Shaping a Minibinder One Variant at a Time

The target is the Type I restriction enzyme R protein N-terminal domain-containing protein from Bacteroidota.

Target sequence: MIPLNLPSFDIKLQGTREHPRIFDILRRRYISLTPEEWVRQSFIHYLIHHLGYPSTLLANEISLKVGQKTLRADSVLFNQSLQPRMIIEYKAPTIEITQKVFDQISAYNLLLHADYLIVSNGMKHYCCKMDYIGKKYLFLDHIPRYEEL

Starting binder sequence: MKFEIKDDDDNAIEVLKEIFKILESNSSKKDLKKAEKVLKKLEKRYKDNPQIQLRVEILFDKLYRAMQ

Structure prediction before any mutation:
Amino acid sequence: MIPLNLPSFDIKLQGTREHPRIFDILRRRYISLTPEEWVRQSFIHYLIHHLGYPSTLLANEISLKVGQKTLRADSVLFNQSLQPRMIIEYKAPTIEITQKVFDQISAYNLLLHADYLIVSNGMKHYCCKMDYIGKKYLFLDHIPRYEEL
Amino acid sequence: MKFEIKDDDDNAIEVLKEIFKILESNSSKKDLKKAEKVLKKLEKRYKDNPQIQLRVEILFDKLYRAMQ
């Protein structure tokens, strides 16, 4: 697998060369391994093991249907009241992260009203804090630890 | 078990919080099935409310993990 700009984790791999699979620690099952999925699982391990995020408050692949629209959040952090705190979007390591990606995630965050937005391709990691009063988002210089939220 | 669903968002959120507590406490298969029925009712009743739909989807994810 391509090396990421993240610590190494004991991520379980399975399957064949033609149909490789990766263990999703949140959904507790093997799923198809893609470059984006490699980023997601590595980033989820990073949040849990280095940044103190409780695994019970994280979810992967949440699909939301509102009226005729279907939206998918790649990962969501929520609090004990089930309020979304953070939305995370992943890209394959070769995909450049641009302002357009943040415009897209912030647009669908209008429905979720999360406080933090993260985009990662495993090489670069960006975090914004929403400023709803100022109608903008502010880039942070690091991915916050769970206790900073 | 039967949850009484009132026609307001605050009541629906309180029911969802109670389901979350049940899912965190190593509940019986009977309680998990009851929670599933309530979640399906809330999903249908509040299909145009994104905050309730989000909570329903999060709890379905946790419910199905507990049933495995």

Every structure and every verdict on binding here comes from computation rather than experiment.

Problem: Would you keep or drop a variant with D61K, in helix 3 of the binder?

Solution: Either way; predicted binding hardly shifts. The aspartate only grazes target R27, A59 and I62, whereas lysine rests against I62 and hydrogen-bonds to the backbone of target E61. The added contacts bring no clear benefit, so the starting design remains the current lead.

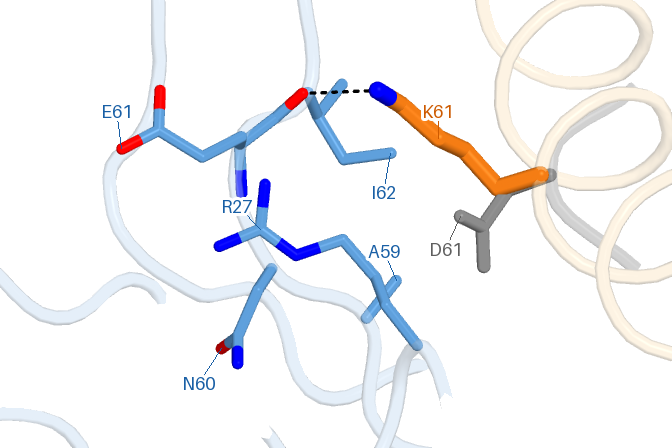
D61K near target R27, A59, E61 and I62, with the old side chain in gray, the new one in orange and target residues in blue. Here and below, any dashes link polar atoms that lie close in one sampled model; a bond that most other predictions lack is treated as absent in the text.

Problem: Does P50Y, also in helix 3, make the binder hold more tightly or more loosely?

Solution: Neither; it is predicted to bind about as well. Proline and tyrosine both lie against target V66 and L111, so the larger ring seems to find little more to grip. The edit is left behind.

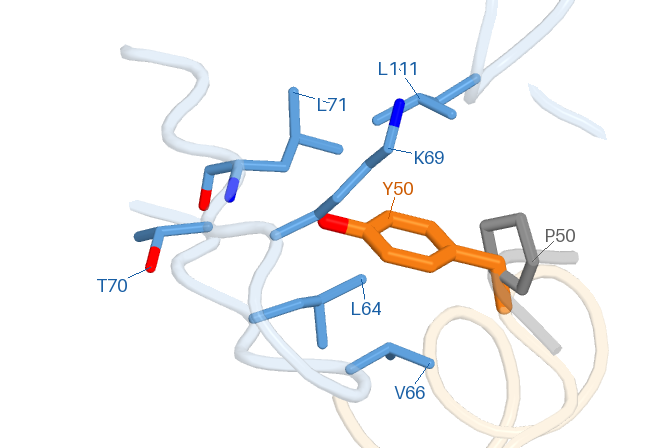
P50Y beside target L64, V66 and L111.

Problem: How would F20Y in helix 1, together with I58F and D61K in helix 3, change the interaction?

Solution: They are predicted to strengthen it, and this variant becomes the current lead. Binder I58 touches target F78, while F58 also reaches target L57, A59 and L82. Binder Y20 keeps target L57 and L82 but gives up F78 and Q80, and binder K61 again bonds to the backbone of target E61. Fuller coverage of a hydrophobic patch by the new phenylalanine is a plausible reason, but no single edit can take the credit.

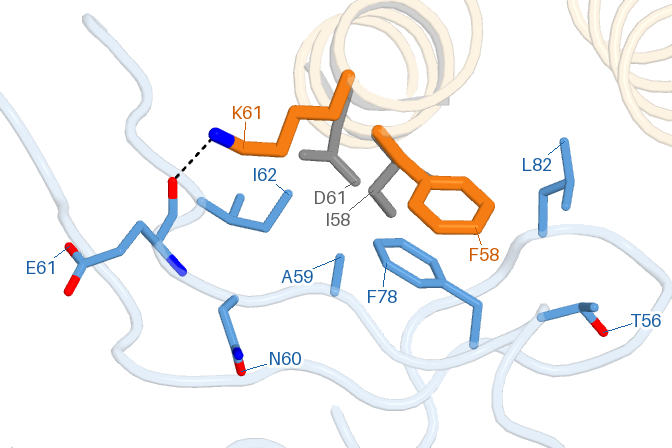
I58F and D61K among target A59, E61, I62, F78 and L82.

Problem: Would you keep or drop a variant combining Y20L in helix 1 with E57T and K61Y in helix 3?

Solution: Drop it; predicted binding suffers. The smaller L20 of the binder retains target L82 but loses L57. Binder T57 touches target I62, as the glutamate does. Binder Y61 leans on target R27 and A59, giving up lysine's contact with I62 and its backbone bond to E61. The losses at either position could matter, and the edits are not tested apart.

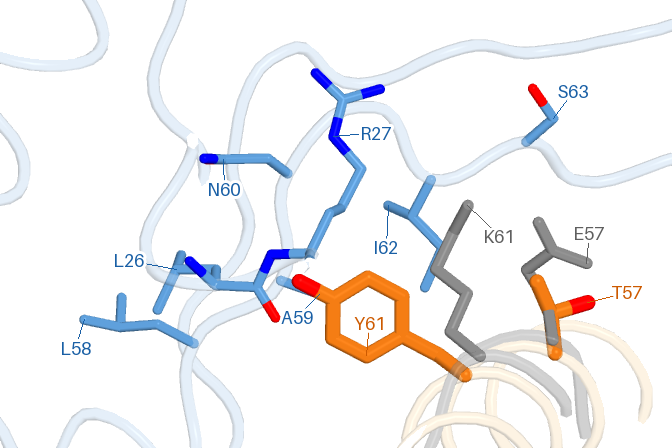
K61Y and E57T near target R27, A59, I62 and S63.

Problem: With D8S in a loop and Y64D in helix 3, is binding tighter or looser than in the current lead?

Solution: Tighter, by prediction, and both edits carry forward. Binder position 8 has no lasting contact with the target before or after. Binder Y64 has none either, but D64 forms a salt bridge with target R29, and binder Q68 gains a hydrogen bond to the backbone of target R27. An acid facing this run of arginines is the likelier explanation, though D8S may contribute.

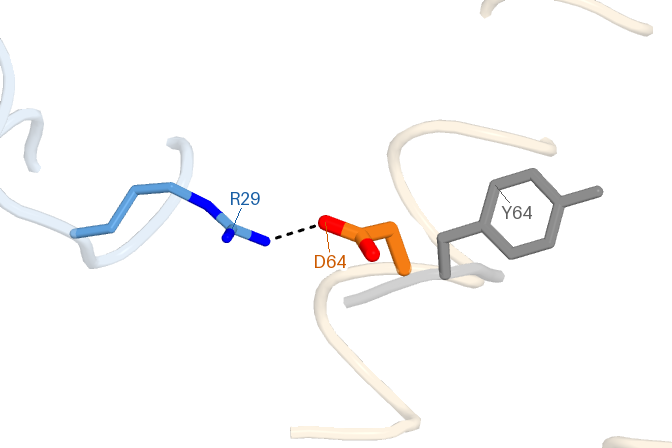
Y64D beside target R29.

Problem: How would E24Q, in helix 1, change the interaction with the target?

Solution: It likely wouldn't, according to the prediction. Glutamate and glutamine both sit against target T56, which suggests that the charge matters little here. Binder K62 picks up backbone hydrogen bonds to target S55 and L58 without evident reward, and the current lead stands.

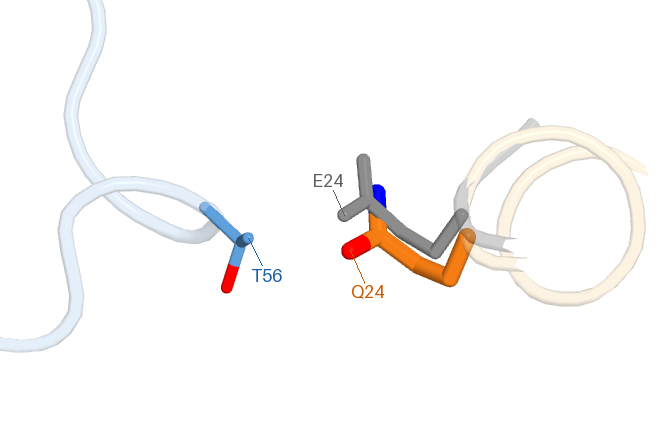
E24Q beside target T56.

Problem: Would you keep or drop L54I, in helix 3?

Solution: Keep it; predicted binding improves, giving a new current lead. Both side chains nestle against target F78, P84 and L112, so the contacts alone do not explain the gain. Isoleucine branches closer to the backbone and may fit this nonpolar surface more snugly.

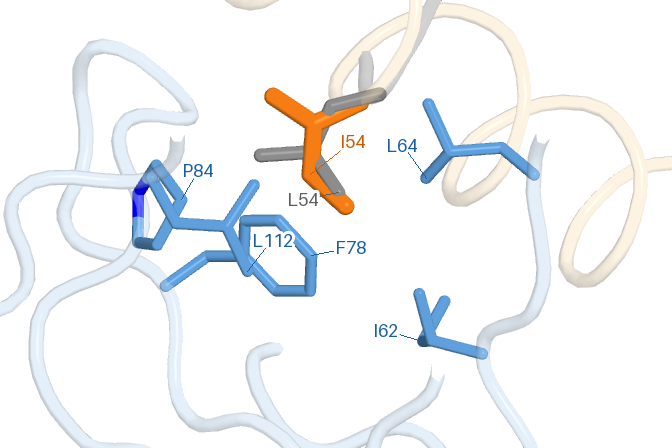
L54I among target F78, P84 and L112.

Problem: With isoleucine now a helical turn away, does P50Y give tighter or looser binding?

Solution: Neither; modelled binding is about the same. Tyrosine meets target V66 and L111, just as proline does, and the current lead keeps its proline.

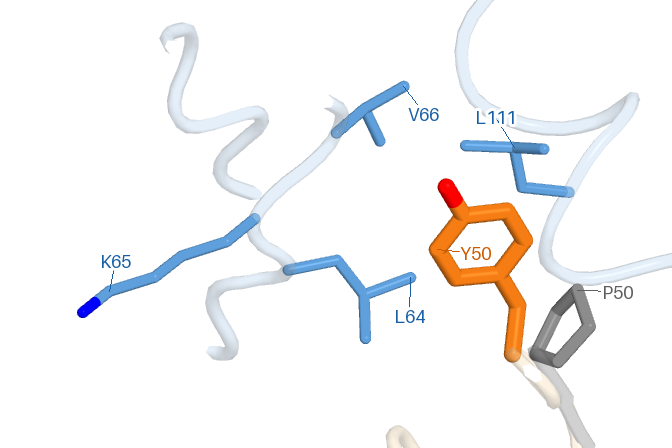
P50Y near target L64, K65, V66 and L111.

Problem: How would L16N in helix 1 and E57R in helix 3 change the interaction?

Solution: They are expected to weaken it, and neither is kept. Binder R57 lies along target I62 and S63 but lacks the glutamate's hydrogen bond to the S63 backbone. Binder position 16 only brushes target L82 in either form. The lost bond may be the cost, even though binder K61 gains one to the backbone of target N60. Alternatively, a polar asparagine in place of leucine may unsettle the binder's own fold.

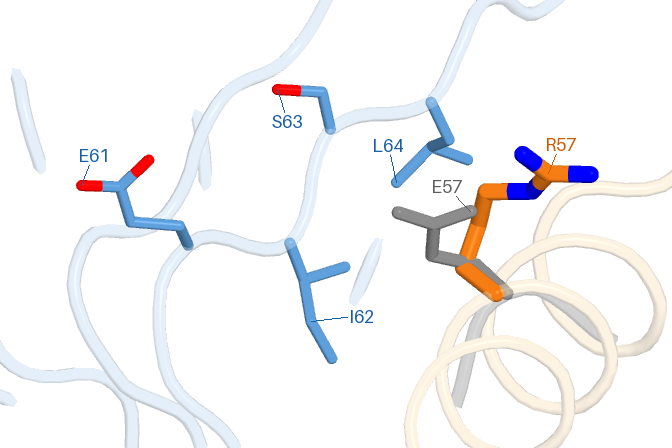
E57R near target E61, I62, S63 and L64.

Problem: Would you keep or drop K62L, in helix 3?

Solution: Keep it; computed binding improves, and the edit joins the current lead. Lysine hydrogen-bonds to the backbone of target T56, while leucine scarcely reaches target T56 and L58. Elsewhere, binder Y20 now touches and hydrogen-bonds to target T56, and binder K61 meets target A59. Binder P50 and Q51 let go of target L111, and binder R55 leaves target Q83. The benefit may be indirect, with lysine's departure letting the tyrosine settle against the threonine.

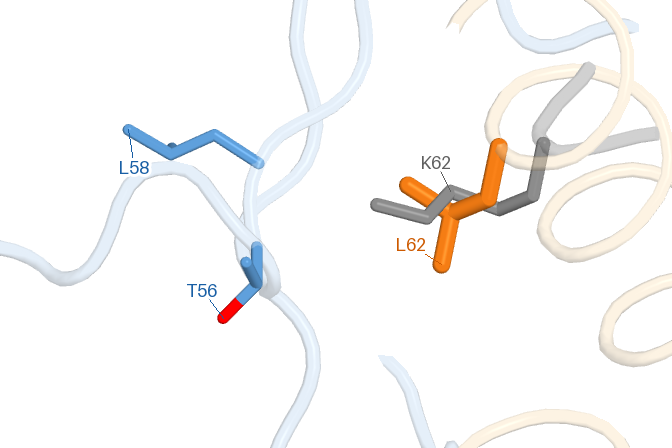
K62L beside target T56 and L58.

Problem: On this new current lead, does P50Y tighten or loosen binding?

Solution: Neither; predicted binding stays about level. Proline now touches only target V66, and tyrosine adds target L64. The extra hydrophobic contact seems to be worth little, and the edit is set aside.

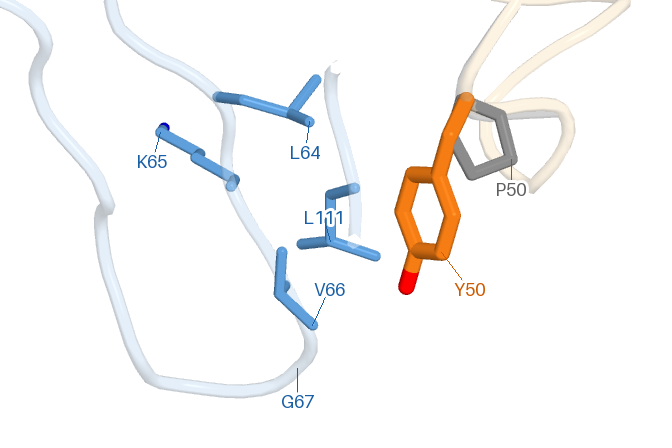
P50Y near target L64, V66, G67 and L111.

Problem: How would E24V and P50Y, with Q68N at the binder's C terminus, change the interaction?

Solution: They are predicted to leave it much as it is. Binder V24 keeps the contact with target T56, and binder Y50 reaches target L111 as well as V66. Binder N68 trades glutamine's contact with target R28 for a hydrogen bond to the R27 backbone. These positions may be tolerant, or small effects may cancel. None of the edits carries forward.

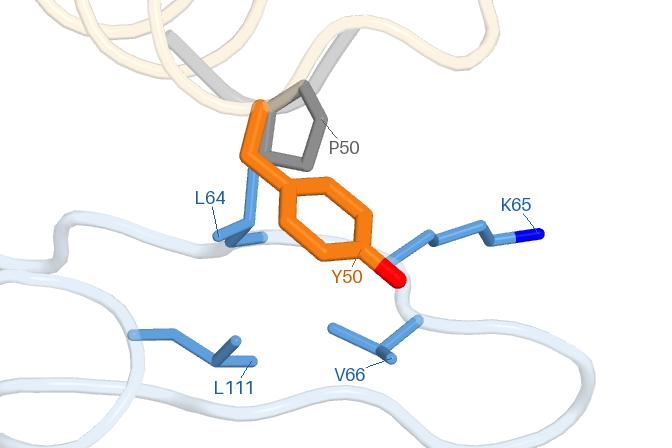
P50Y alongside target L64, K65, V66 and L111.

Problem: Would you keep or drop F58L, in helix 3?

Solution: Drop it; modelled binding suffers. Phenylalanine spans target L57, A59, F78 and L82, whereas leucine holds only F78. Binder Y20 also loses its bond to the backbone of target T56, and binder K61 loses touch with target A59. This lone edit suggests that being hydrophobic is not enough here: the patch seems to need the breadth of an aromatic ring, which the starting isoleucine also lacks.

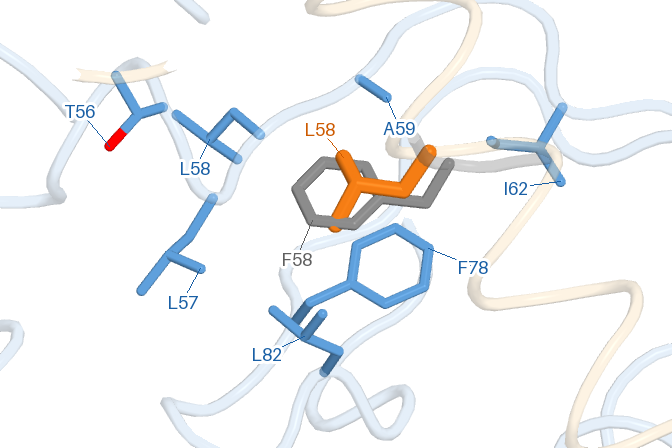
F58L among target L57, A59, F78 and L82.

Problem: Does a variant with Y46F in helix 2, plus P50Y, bind more tightly or more loosely than the current lead?

Solution: Neither; it is expected to bind about as well. Binder position 46 makes no persistent target contact with or without its hydroxyl, and binder Y50 exchanges proline's contact with target V66 for one with L64. The current lead is unchanged.

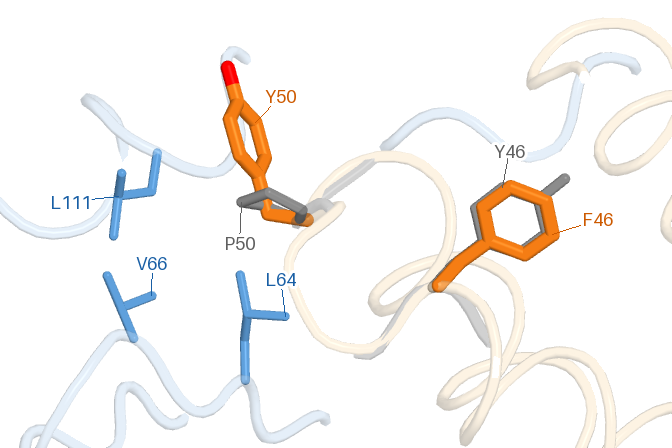
P50Y and Y46F, shown with target L64, V66 and L111.

Problem: How would K47A, in the loop before helix 3, change the interaction?

Solution: It likely wouldn't; the prediction is about the same. Neither lysine nor alanine engages the target steadily, so removing the charge presumably disturbs little. The lysine stays.

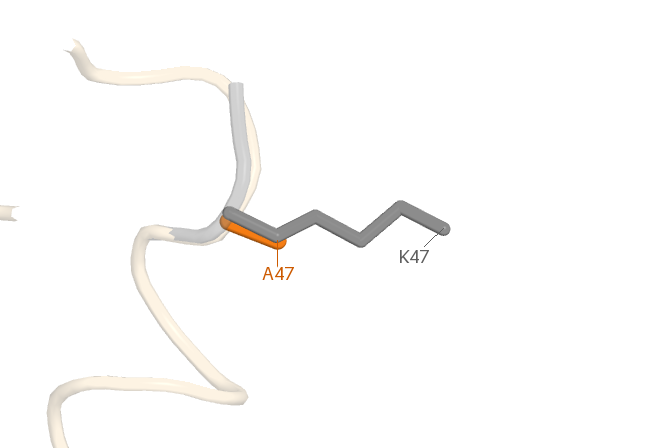
K47A, with no target residue close enough to be drawn.

Problem: Would you keep or drop K61M, in helix 3?

Solution: Drop it; predicted binding suffers. Methionine preserves the contacts with target A59 and I62 but has no amino group to bond to the backbone of target E61. Binder E57 also loses its hold on target S63, and new bonds from binder Q51 and R55 to the backbones of target L111 and L82 do not compensate. Lysine's charged tip may support the polar contacts along this stretch. Since D61K alone makes little difference in the starting design, its value probably depends on its surroundings.

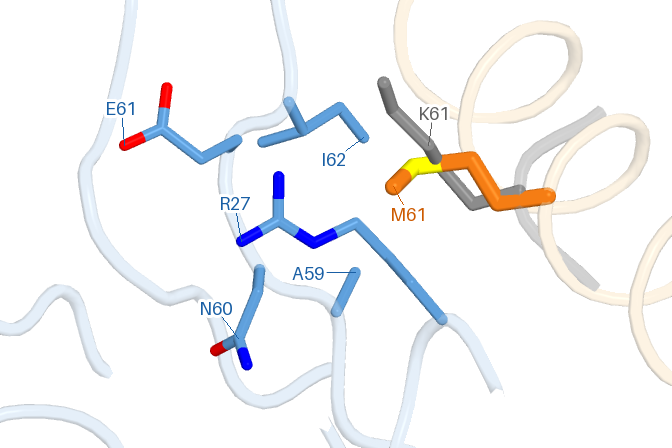
K61M near target A59, N60, E61 and I62.

Problem: Does Y46F on its own make binding tighter or looser?

Solution: Neither; computed binding is about the same. Neither ring makes steady contact with the target from this spot in helix 2, which fits the earlier result alongside P50Y. The tyrosine stays.

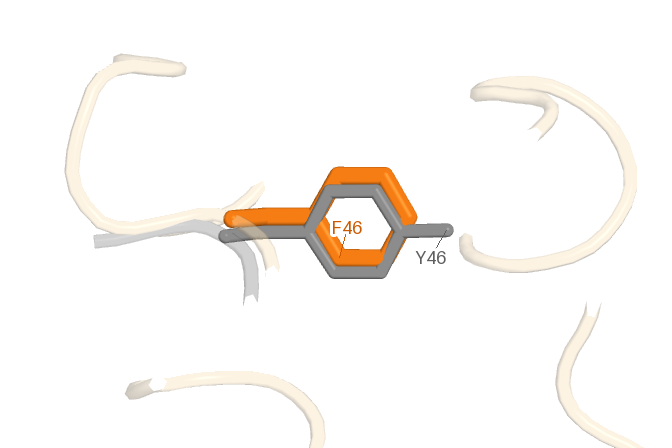
Y46F, with no target residue near enough to be drawn.

The best design overall is the variant that adds K62L, and it also carries D8S, F20Y, L54I, I58F, D61K and Y64D. It is predicted to bind far better than the start, and its interface is modelled with confidence.

Final binder sequence: MKFEIKDSDDNAIEVLKEIYKILESNSSKKDLKKAEKVLKKLEKRYKDNPQIQIRVEFLFKLLDRAMQ

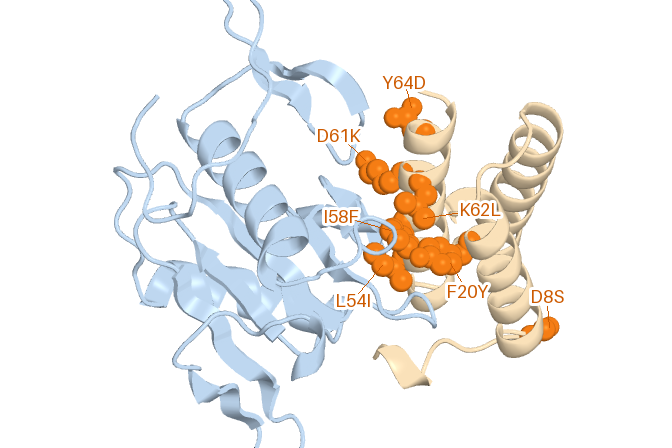
The whole final complex, with the target in pale blue, the binder in pale orange and the side chains that differ from the start as orange spheres.

What, then, does this target want from a binder? The predictions favor a helix that lays well-shaped hydrophobic side chains over the target's nonpolar patch. That means phenylalanine at binder position 58, spanning target L57, A59, F78 and L82, and isoleucine at 54, against target F78, P84 and L112. From helix 1, binder Y20 covers target L57 and L82, and it also hydrogen-bonds to target T56 once binder position 62 is leucine.

Around that core, the predictions favor polar partners. Binder E57 and K61 bond to the target backbone at S63 and E61, and binder D64 pairs with target R29. Binder R65 bonds to the backbone of target L26, S55 and L58, though no edit tests its worth.

The predictions argue against shrinking binder position 58 to leucine or replacing the lysine at 61 with methionine. They also caution against threonine or arginine at 57, tyrosine at 61, leucine at 20 and asparagine at 16, although these appear only in combinations. The edits tried at binder positions 24, 46, 47, 50 and 68 leave predicted binding about where it is, even when they add a contact.